# Fitting a helical minibinder to an M17 peptidase N-terminal domain

A protein surface that mixes exposed hydrocarbon with polar groups poses a double problem: a partner must cover the greasy side chains without stranding the polar ones away from water. This site, formed by helices and loops of a bacterial peptidase M17 leucyl aminopeptidase N-terminal domain-containing protein, presented such a mixture to a 64-residue minibinder.

Target sequence: MHHLVFSSKAFDKIPVDCAVVTAFSNHIPLTGNAALLDWRLNGRISRLIMDGRFKGGFQEAMLLPSEGRVKPPLIMVFGLGSSGQFNESLIGTFSSILLEKLANQKAKSFLISFTDIFEDRFEWRNAVRLLVSKLHDFPIIEDVHFCETTECIYDVKKRHMDFGMTMDVTFEL

Starting binder: MDEELESFAEKLSEIFKKIKSREAFEKYLELQVEYFFERYGDKYSPEDKDKLKARLRREWEERR

This is the structural model for those sequences.
């Protein structure tokens, strides 16, 4: 049984095992929730990138303890490669690898924002559907939080998105 | 200001909307500006860096 939560609460205050943010290898500064967590961590993510410890290559992942600076105790920074190379055809691969890495960390819950990653590049709800379709392969992951704007969450409710019979869905506004 | 510097400034401005503490703002501003100019500094003068910092400080103060 998987539980999906669509939340408009502050990204850094949602109680999950791991917060997931992304970085393109060719973008500075970090933006969106990656930037939020970065400044909460006193620029730790930016410093690791500057030092060459994380390059943002596709599938590259870095795990950081939050040390109590944000609610999730772990932060995963997932590389998306060059922004010019990242497209809708890679969402399935991204989702599979992300879920595998989270399962390997024994994360029972995680948090992500697709509108934060994709902006207006493509339909974020298709990305949600693709990720959710893969959850049955990762039973250790019990809760998935999608942190999005109130408008985006209302849009999910209005469109009656179907995630299958094994999914409970909660909306937190 | 060229397109790259303007894009960087706009992205930072969005982040700074969430920062209330002057101490946190100044630390993050200095880090990010130093990072950008280390990576792209050959294109820009020291005056470009100072002008960028002054602009971002002014915008942050006006938002208070």
């Amino acid at each position: 049984m998987h539980h999906l939560v669509f939340s408009s609460k502050a990204f850094d205050k949602i109680p999950v095992d791991c917060a997931v943010v992304t970085a393109f290898s060719n973008h500075i500064p970090l933006t969106g929730n990656a930037a939020l967590l970065d400044w909460r961590l006193n620029g730790r993510i930016s410093r690791l990138i500057m030092d060459g410890r994380f390059k943002g290559g596709f599938q590259e992942a870095m795990l950081l303890p939050s040390e109590g600076r944000v609610k999730p105790p772990l932060i995963m920074v997932f590389g998306l490669g060059s922004s010019g190379q990242f497209n809708e055809s890679l969402i399935g691969t991204f989702s599979s690898i992300l879920l595998e890495k989270l399962a390997n960390q024994k994360a029972k819950s995680f948090l992500i924002s697709f509108t934060d990653i994709f902006e207006d590049r493509f339909e974020w709800r298709n990305a949600v559907r693709l990720l959710v379709s893969k959850l049955h392969d990762f039973p250790i992951i019990e809760d998935v939080h999608f942190c999005e704007t109130t408008e985006c969450i209302y849009d999910v409710k209005k469109r009656h998105m179907d995630f299958g019979m094994t999914m409970d869905v909660t909306f937190e506004l | 200001m060229d397109e790259e510097l303007e894009s960087f400034a706009e992205k930072l401005s969005e982040i700074f909307k969430k920062i209330k503490s002057r101490e946190a703002f100044e630390k993050y501003l200095e880090l990010q500006v130093e990072y950008f100019f280390e990576r792209y500094g050959d294109k820009y003068s020291p005056e470009d860096k100072d002008k960028l910092k002054a602009r971002l400080r002014r915008e942050w103060e006006e938002r208070r």

Nothing was tested at the bench; all structures and effects on binding were a model's predictions. Each variant was made from, and compared with, the best design so far, called the template. Residues belong to the binder unless marked as the target's.

## 1. D48E

D48, in helix 3, had no lasting contact with the target. Lengthening it to glutamate increased predicted affinity, and the variant became the template. E48 also stayed clear of the target, so the contacts did not explain the gain.

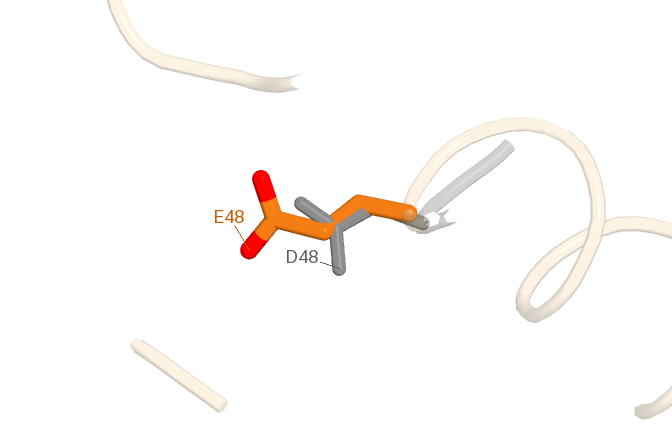
D48E, with the old side chain gray and the new one orange; target residues, blue in other close-ups, are too distant to appear. Here and below, any dashes link polar atoms that lie close in one sampled model; the text follows the consensus of the predictions, so the two can differ.

## 2. I19V

The loop residue I19 rested against target W39. With valine in its place, the design ranked lower and was set aside. V19 still reached the tryptophan but, being one carbon smaller, probably covered less of its broad ring.

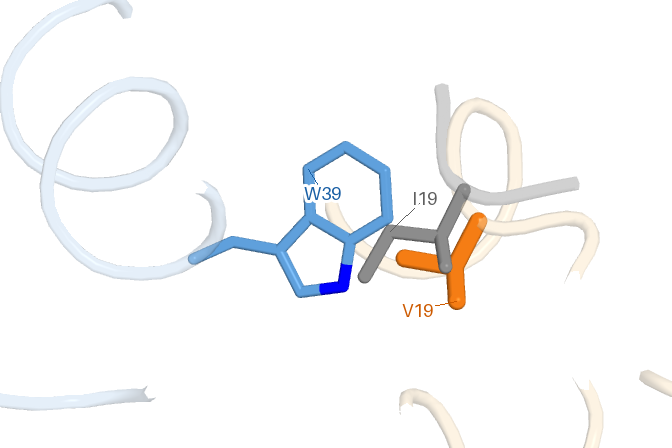
I19V beside target W39.

## 3. R39Y

Tyrosine replaced R39, which lay against target I28 from helix 2. The modelled interface deteriorated sharply, and arginine stayed. Y39 still met target I28, while Q32 gained a hydrogen bond to target D38 and Y35 lost target I49. A rigid ring in place of a flexible, charged chain may have shifted the seating of the helix.

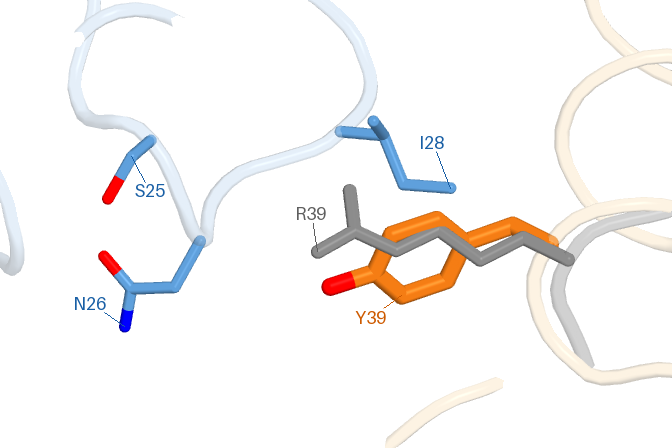
R39Y with target S25, N26 and I28.

## 4. F8V+Y28I

Two aromatic residues became smaller, branched ones. F8 in helix 1 had covered target I28 and P29; Y28 in helix 2 had hydrogen-bonded to target D38 and touched target W39 and G43. Predicted affinity decreased greatly, and the template stood. The binder could no longer be placed reliably, plausibly because both rings and a hydroxyl were gone, though neither replacement could be blamed individually.

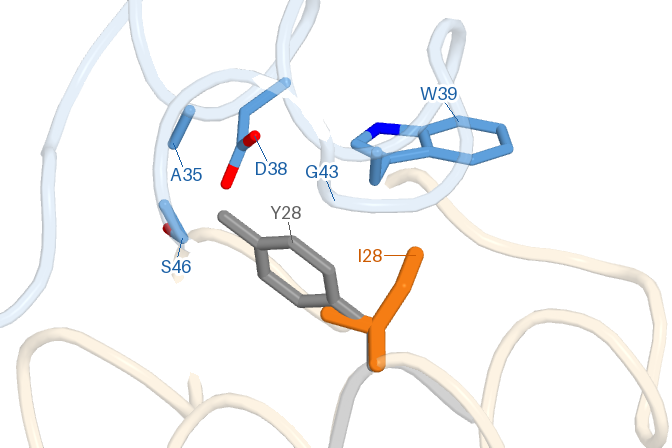
Y28I, laid onto the earlier design's pose, with target A35, D38, W39, G43 and S46.

## 5. R39I

R39, the neighbour of target I28, was next exchanged for isoleucine. This variant ranked far lower and was dropped. No dependable binding arrangement emerged. Since tyrosine had also fared badly, hydrophobic surface alone seemed insufficient here, and arginine's charge or flexible reach probably mattered.

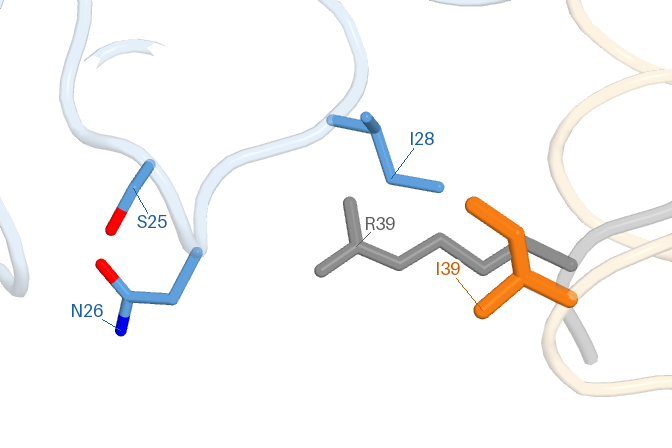
R39I with target S25, N26 and I28.

## 6. K11E

This replacement reversed the charge of K11, which ran alongside target P29 and T31 from helix 1. It was predicted to diminish binding severely, so lysine remained. The variant's position on the target was uncertain. Lysine's longer hydrocarbon stem may have suited those uncharged neighbours better than a carboxylate on a shorter one.

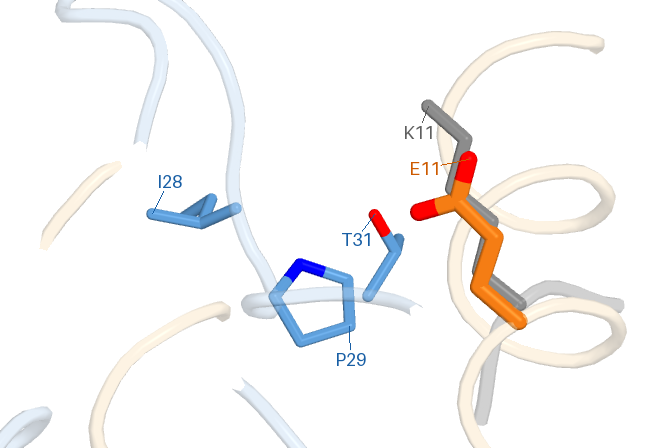
K11E with target I28, P29 and T31.

## 7. F8V+Y28L

Valine again replaced F8 over target I28 and P29, while leucine replaced Y28 beside target D38, W39 and G43. The pair ranked far below the template and was discarded. Once more the complex had no trustworthy geometry. Leucine branches differently from isoleucine but likewise lacks a ring and hydroxyl; the shared F8V could equally have been responsible.

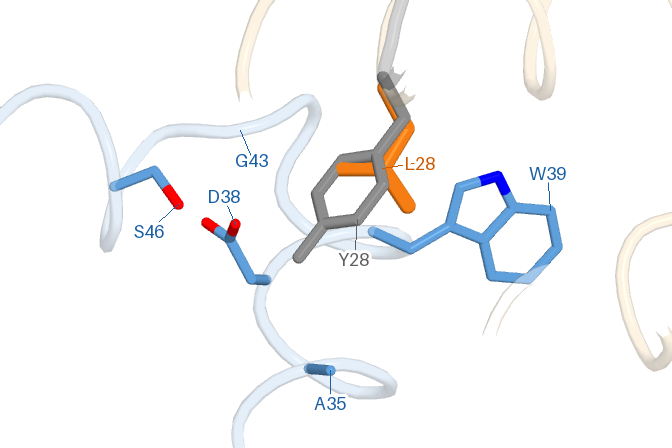
Y28L with target A35, D38, W39, G43 and S46.

## 8. E34D

E34 in helix 2, then without a consistent target partner, was shortened to aspartate. Predicted affinity was essentially unchanged, and the template was retained. D34 found no partner either, and the accompanying loss of contact between Y35 and target I49 apparently cost little.

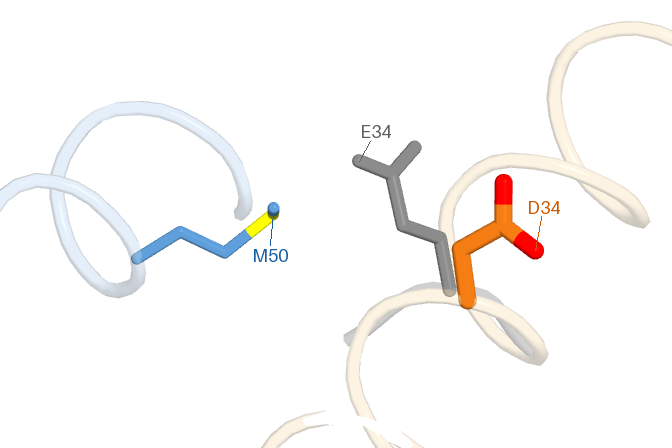
E34D near target M50.

## 9. E38L+E59D

E38 in helix 2 only grazed target M50, and E59 in helix 3 lay outside the interface. With leucine and aspartate in their respective places, the modelled interface improved, and both were carried forward. L38 settled against target M50, while D59 made no stable contact. Q32 gained a hydrogen bond to target D38, and Y28 lost target G43. Matching methionine with a nonpolar neighbour was the likelier benefit, although the replacements were not tested separately.

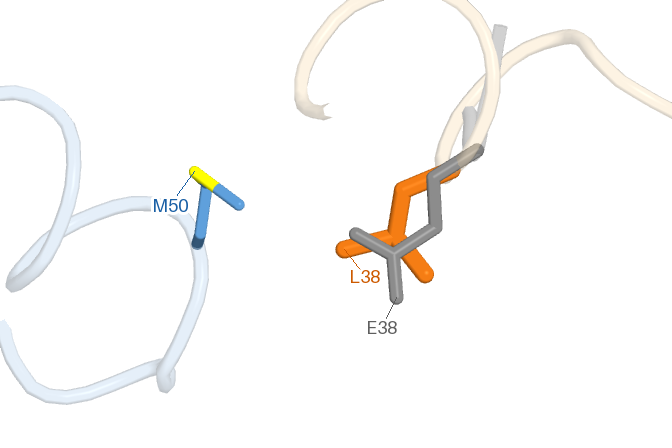
E38L beside target M50.

## 10. Q32W+E34D

In the new template, Q32 hydrogen-bonded to target D38 and S46, while E34 now formed a salt bridge with target R47 and touched target M50. Placing tryptophan and aspartate at these helix 2 positions decreased predicted affinity steeply, and neither was kept. The model could not settle on a placement. A bulky indole may have crowded the polar patch, and the shorter acid may have fallen short of the arginine.

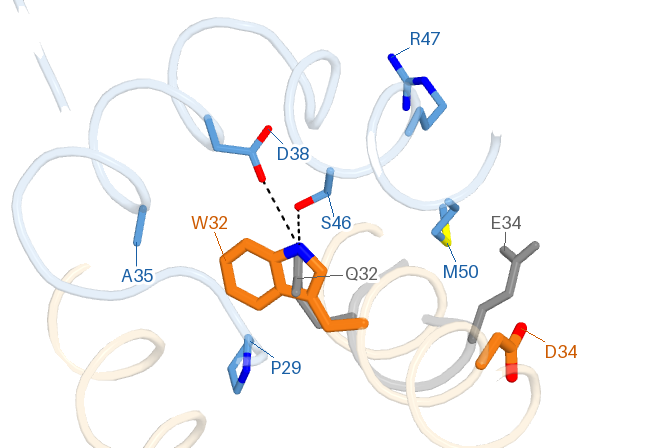
Q32W+E34D with target P29, A35, D38, S46, R47 and M50.

## 11. L12T+L38Y

Threonine replaced L12, which met target P29 from helix 1, and tyrosine replaced L38 at target M50. The modelled interface deteriorated badly, so both leucines stayed. T12 scarcely reached the proline, although Y38 kept the methionine contact. Y28 lost its packing against target D38, and F36 and Y40 parted from target I28. Either replacement could have caused this wider loosening.

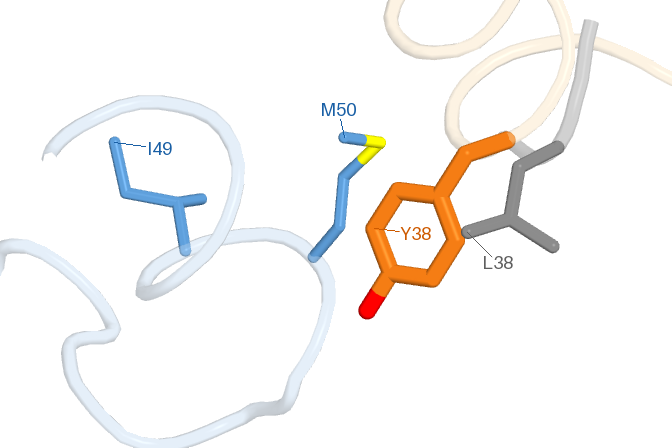
L38Y with target I49 and M50.

## 12. I19V+Y40I

I19, against target W39, became valine, and Y40, against target I28 from helix 2, became isoleucine. The combination ranked far lower and was rejected. V19 held its contact, but I40 only brushed target I28. I15 lost target L36, while A24, Y28 and L31 gained target W39, G43 and S46, respectively. I19V alone had cost less on an earlier template, suggesting that removing the ring added to the damage.

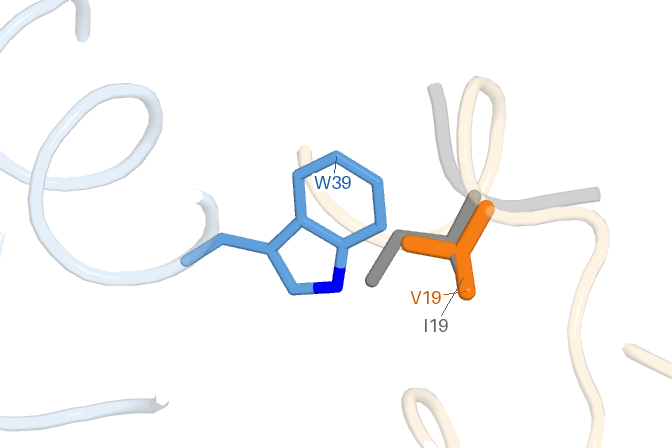
I19V next to target W39.

## 13. K18E

K18 in helix 1 skimmed target L36 and W39. Glutamate here was predicted to diminish binding and was not adopted. E18 retained only a glancing contact with target W39, and L31 gained target R47. These small shifts gave no clear explanation, though an acid may have been less suited to this nonpolar edge.

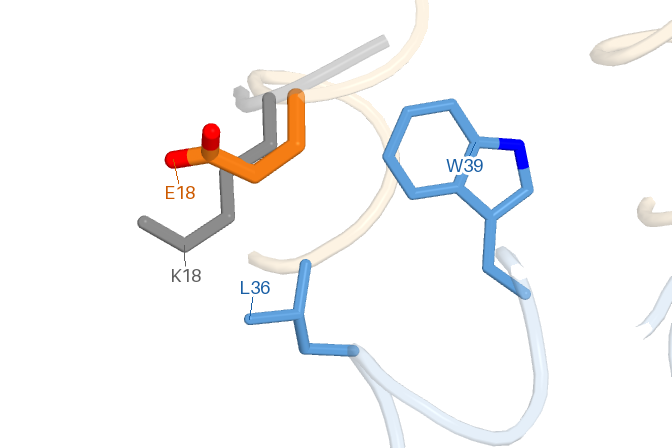
K18E with target L36 and W39.

## 14. L5M

Methionine replaced L5, a helix 1 residue with no persistent target contact. The variant ranked higher and became the template. M5 did not engage the target either, and Q32 lost its hydrogen bond to target D38, leaving the improvement unexplained by contacts.

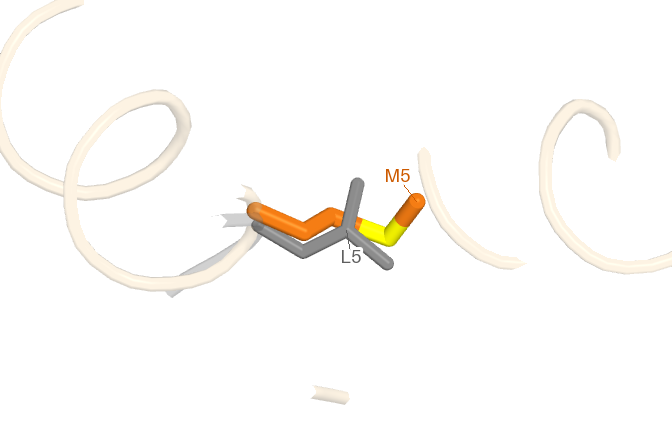
L5M, with no target residue near enough to be drawn.

## 15. K27R+Q32N

In helix 2, arginine replaced K27, which had no regular target partner, and asparagine replaced Q32, which hydrogen-bonded to target S46. Predicted affinity decreased, and the template stood. R27 formed a hydrogen bond to target N42, but N32 made only marginal contact with target P29 and S46, and L38 lost target M50. The shorter amide probably could not span the gap to the serine.

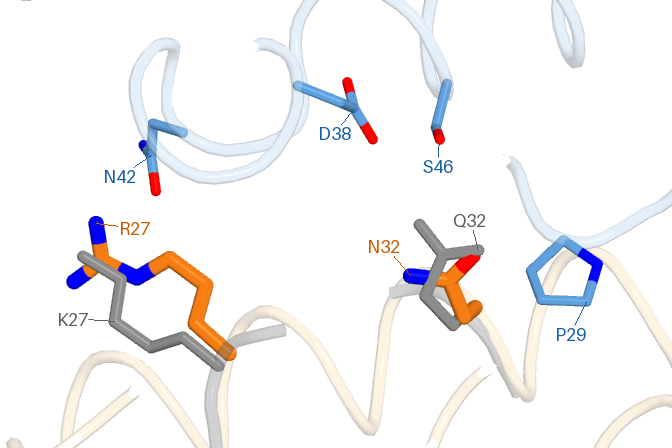
K27R+Q32N with target P29, D38, N42 and S46.

## 16. K27R+Y35L

Arginine at the unengaged K27 was now paired with leucine at Y35, a helix 2 residue spanning target I28, S46, I49 and M50. The design ranked about level with the template, which was kept. R27 merely grazed target N42, and L35 retained target I28 and M50. L31 gained target S46, and R39 hydrogen-bonded to the backbone of target S25, perhaps offsetting the smaller footprint.

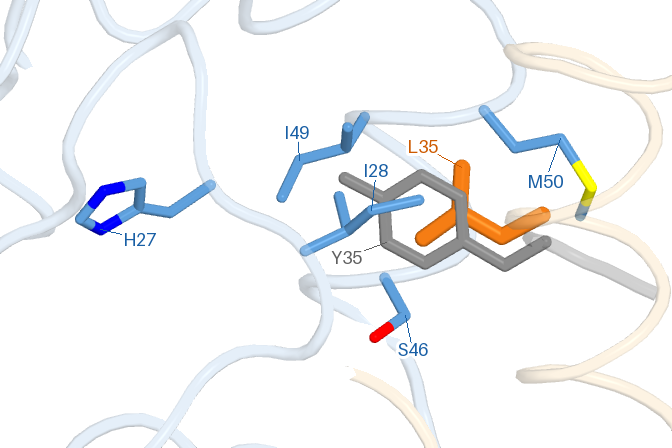
Y35L with target H27, I28, S46, I49 and M50.

## 17. Y35L

The same replacement of Y35, over target I28, S46, I49 and M50, was made alone. Predicted affinity held roughly steady, and the template did not change. Leucine again bridged target I28 and M50 while L31 picked up target S46, so nonpolar coverage seemed sufficient without a ring. K27R thus appeared neutral, pointing to Q32N as the likelier liability in variant 15.

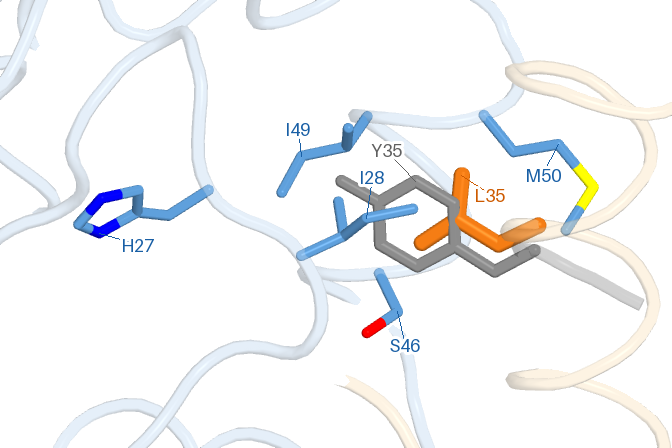
Y35L alone, with target H27, I28, S46, I49 and M50.

## 18. L12N

L12, in contact with target P29, became the similarly sized but polar asparagine. A large decrease in predicted affinity followed, and leucine was retained. N12 still touched the proline, but Y28 lost its packing against target D38. An amide pressed against a hydrocarbon ring probably gave up water without gaining hydrogen bonds in return, consistent with the result for threonine in variant 11.

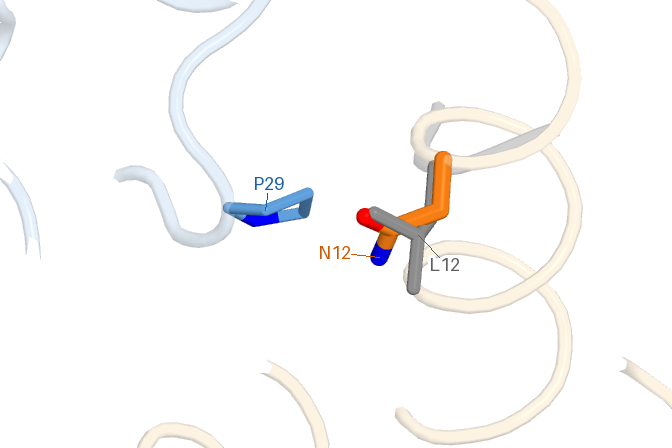
L12N beside target P29.

## 19. F8L

Leucine replaced F8, whose ring covered target I28 and P29. The modelled interface deteriorated greatly, and the variant was dropped. L8 reached only target P29; K11 lost that proline, and E34 lost target M50. New hydrogen bonds from Y28 to the backbone of target A35 and from Q32 to target D38 did not compensate, nor did contact between Y35 and target P29. Phenylalanine's breadth seemed necessary, which may also help explain the F8V variants.

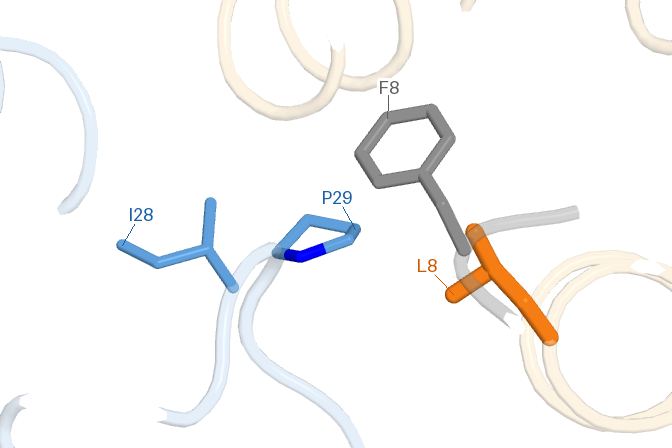
F8L with target I28 and P29.

## The final design and what the target wanted

The best design was variant 14, carrying L5M+E38L+D48E+E59D. It ranked far higher than the start and had a confidently predicted interface, although L38 was the only new residue in steady contact with the target.

Final binder: MDEEMESFAEKLSEIFKKIKSREAFEKYLELQVEYFFLRYGDKYSPEEKDKLKARLRRDWEERR

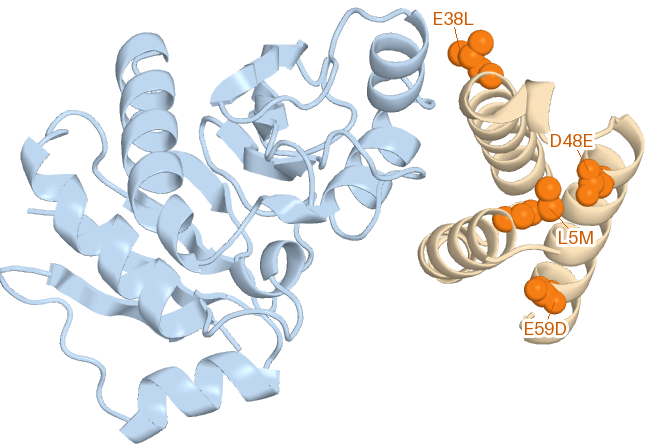
The final complex, with the target pale blue, the binder pale orange and side chains differing from the start as orange spheres.

The predictions favored broad coverage of the target's I28 and P29 loop: an aromatic F8, a nonpolar L12, long basic side chains at K11 and R39, and probably the ring of Y40. Toward target A35, L36 and W39, I15 and I19 supplied hydrocarbon, with isoleucine preferred over valine at position 19. Target M50 accepted tyrosine or leucine at binder position 35 and appeared to prefer leucine at position 38.

The favored polar contacts joined Y28 to target D38, Q32 to target S46 and E34 to target R47, though the evidence for their value came from paired replacements. The predictions argued against shrinking F8 or I19, making position 12 polar, placing acids at 11 or 18, or exchanging R39 for a hydrophobic residue. Extra hydrogen bonds did not reliably make up for lost nonpolar coverage.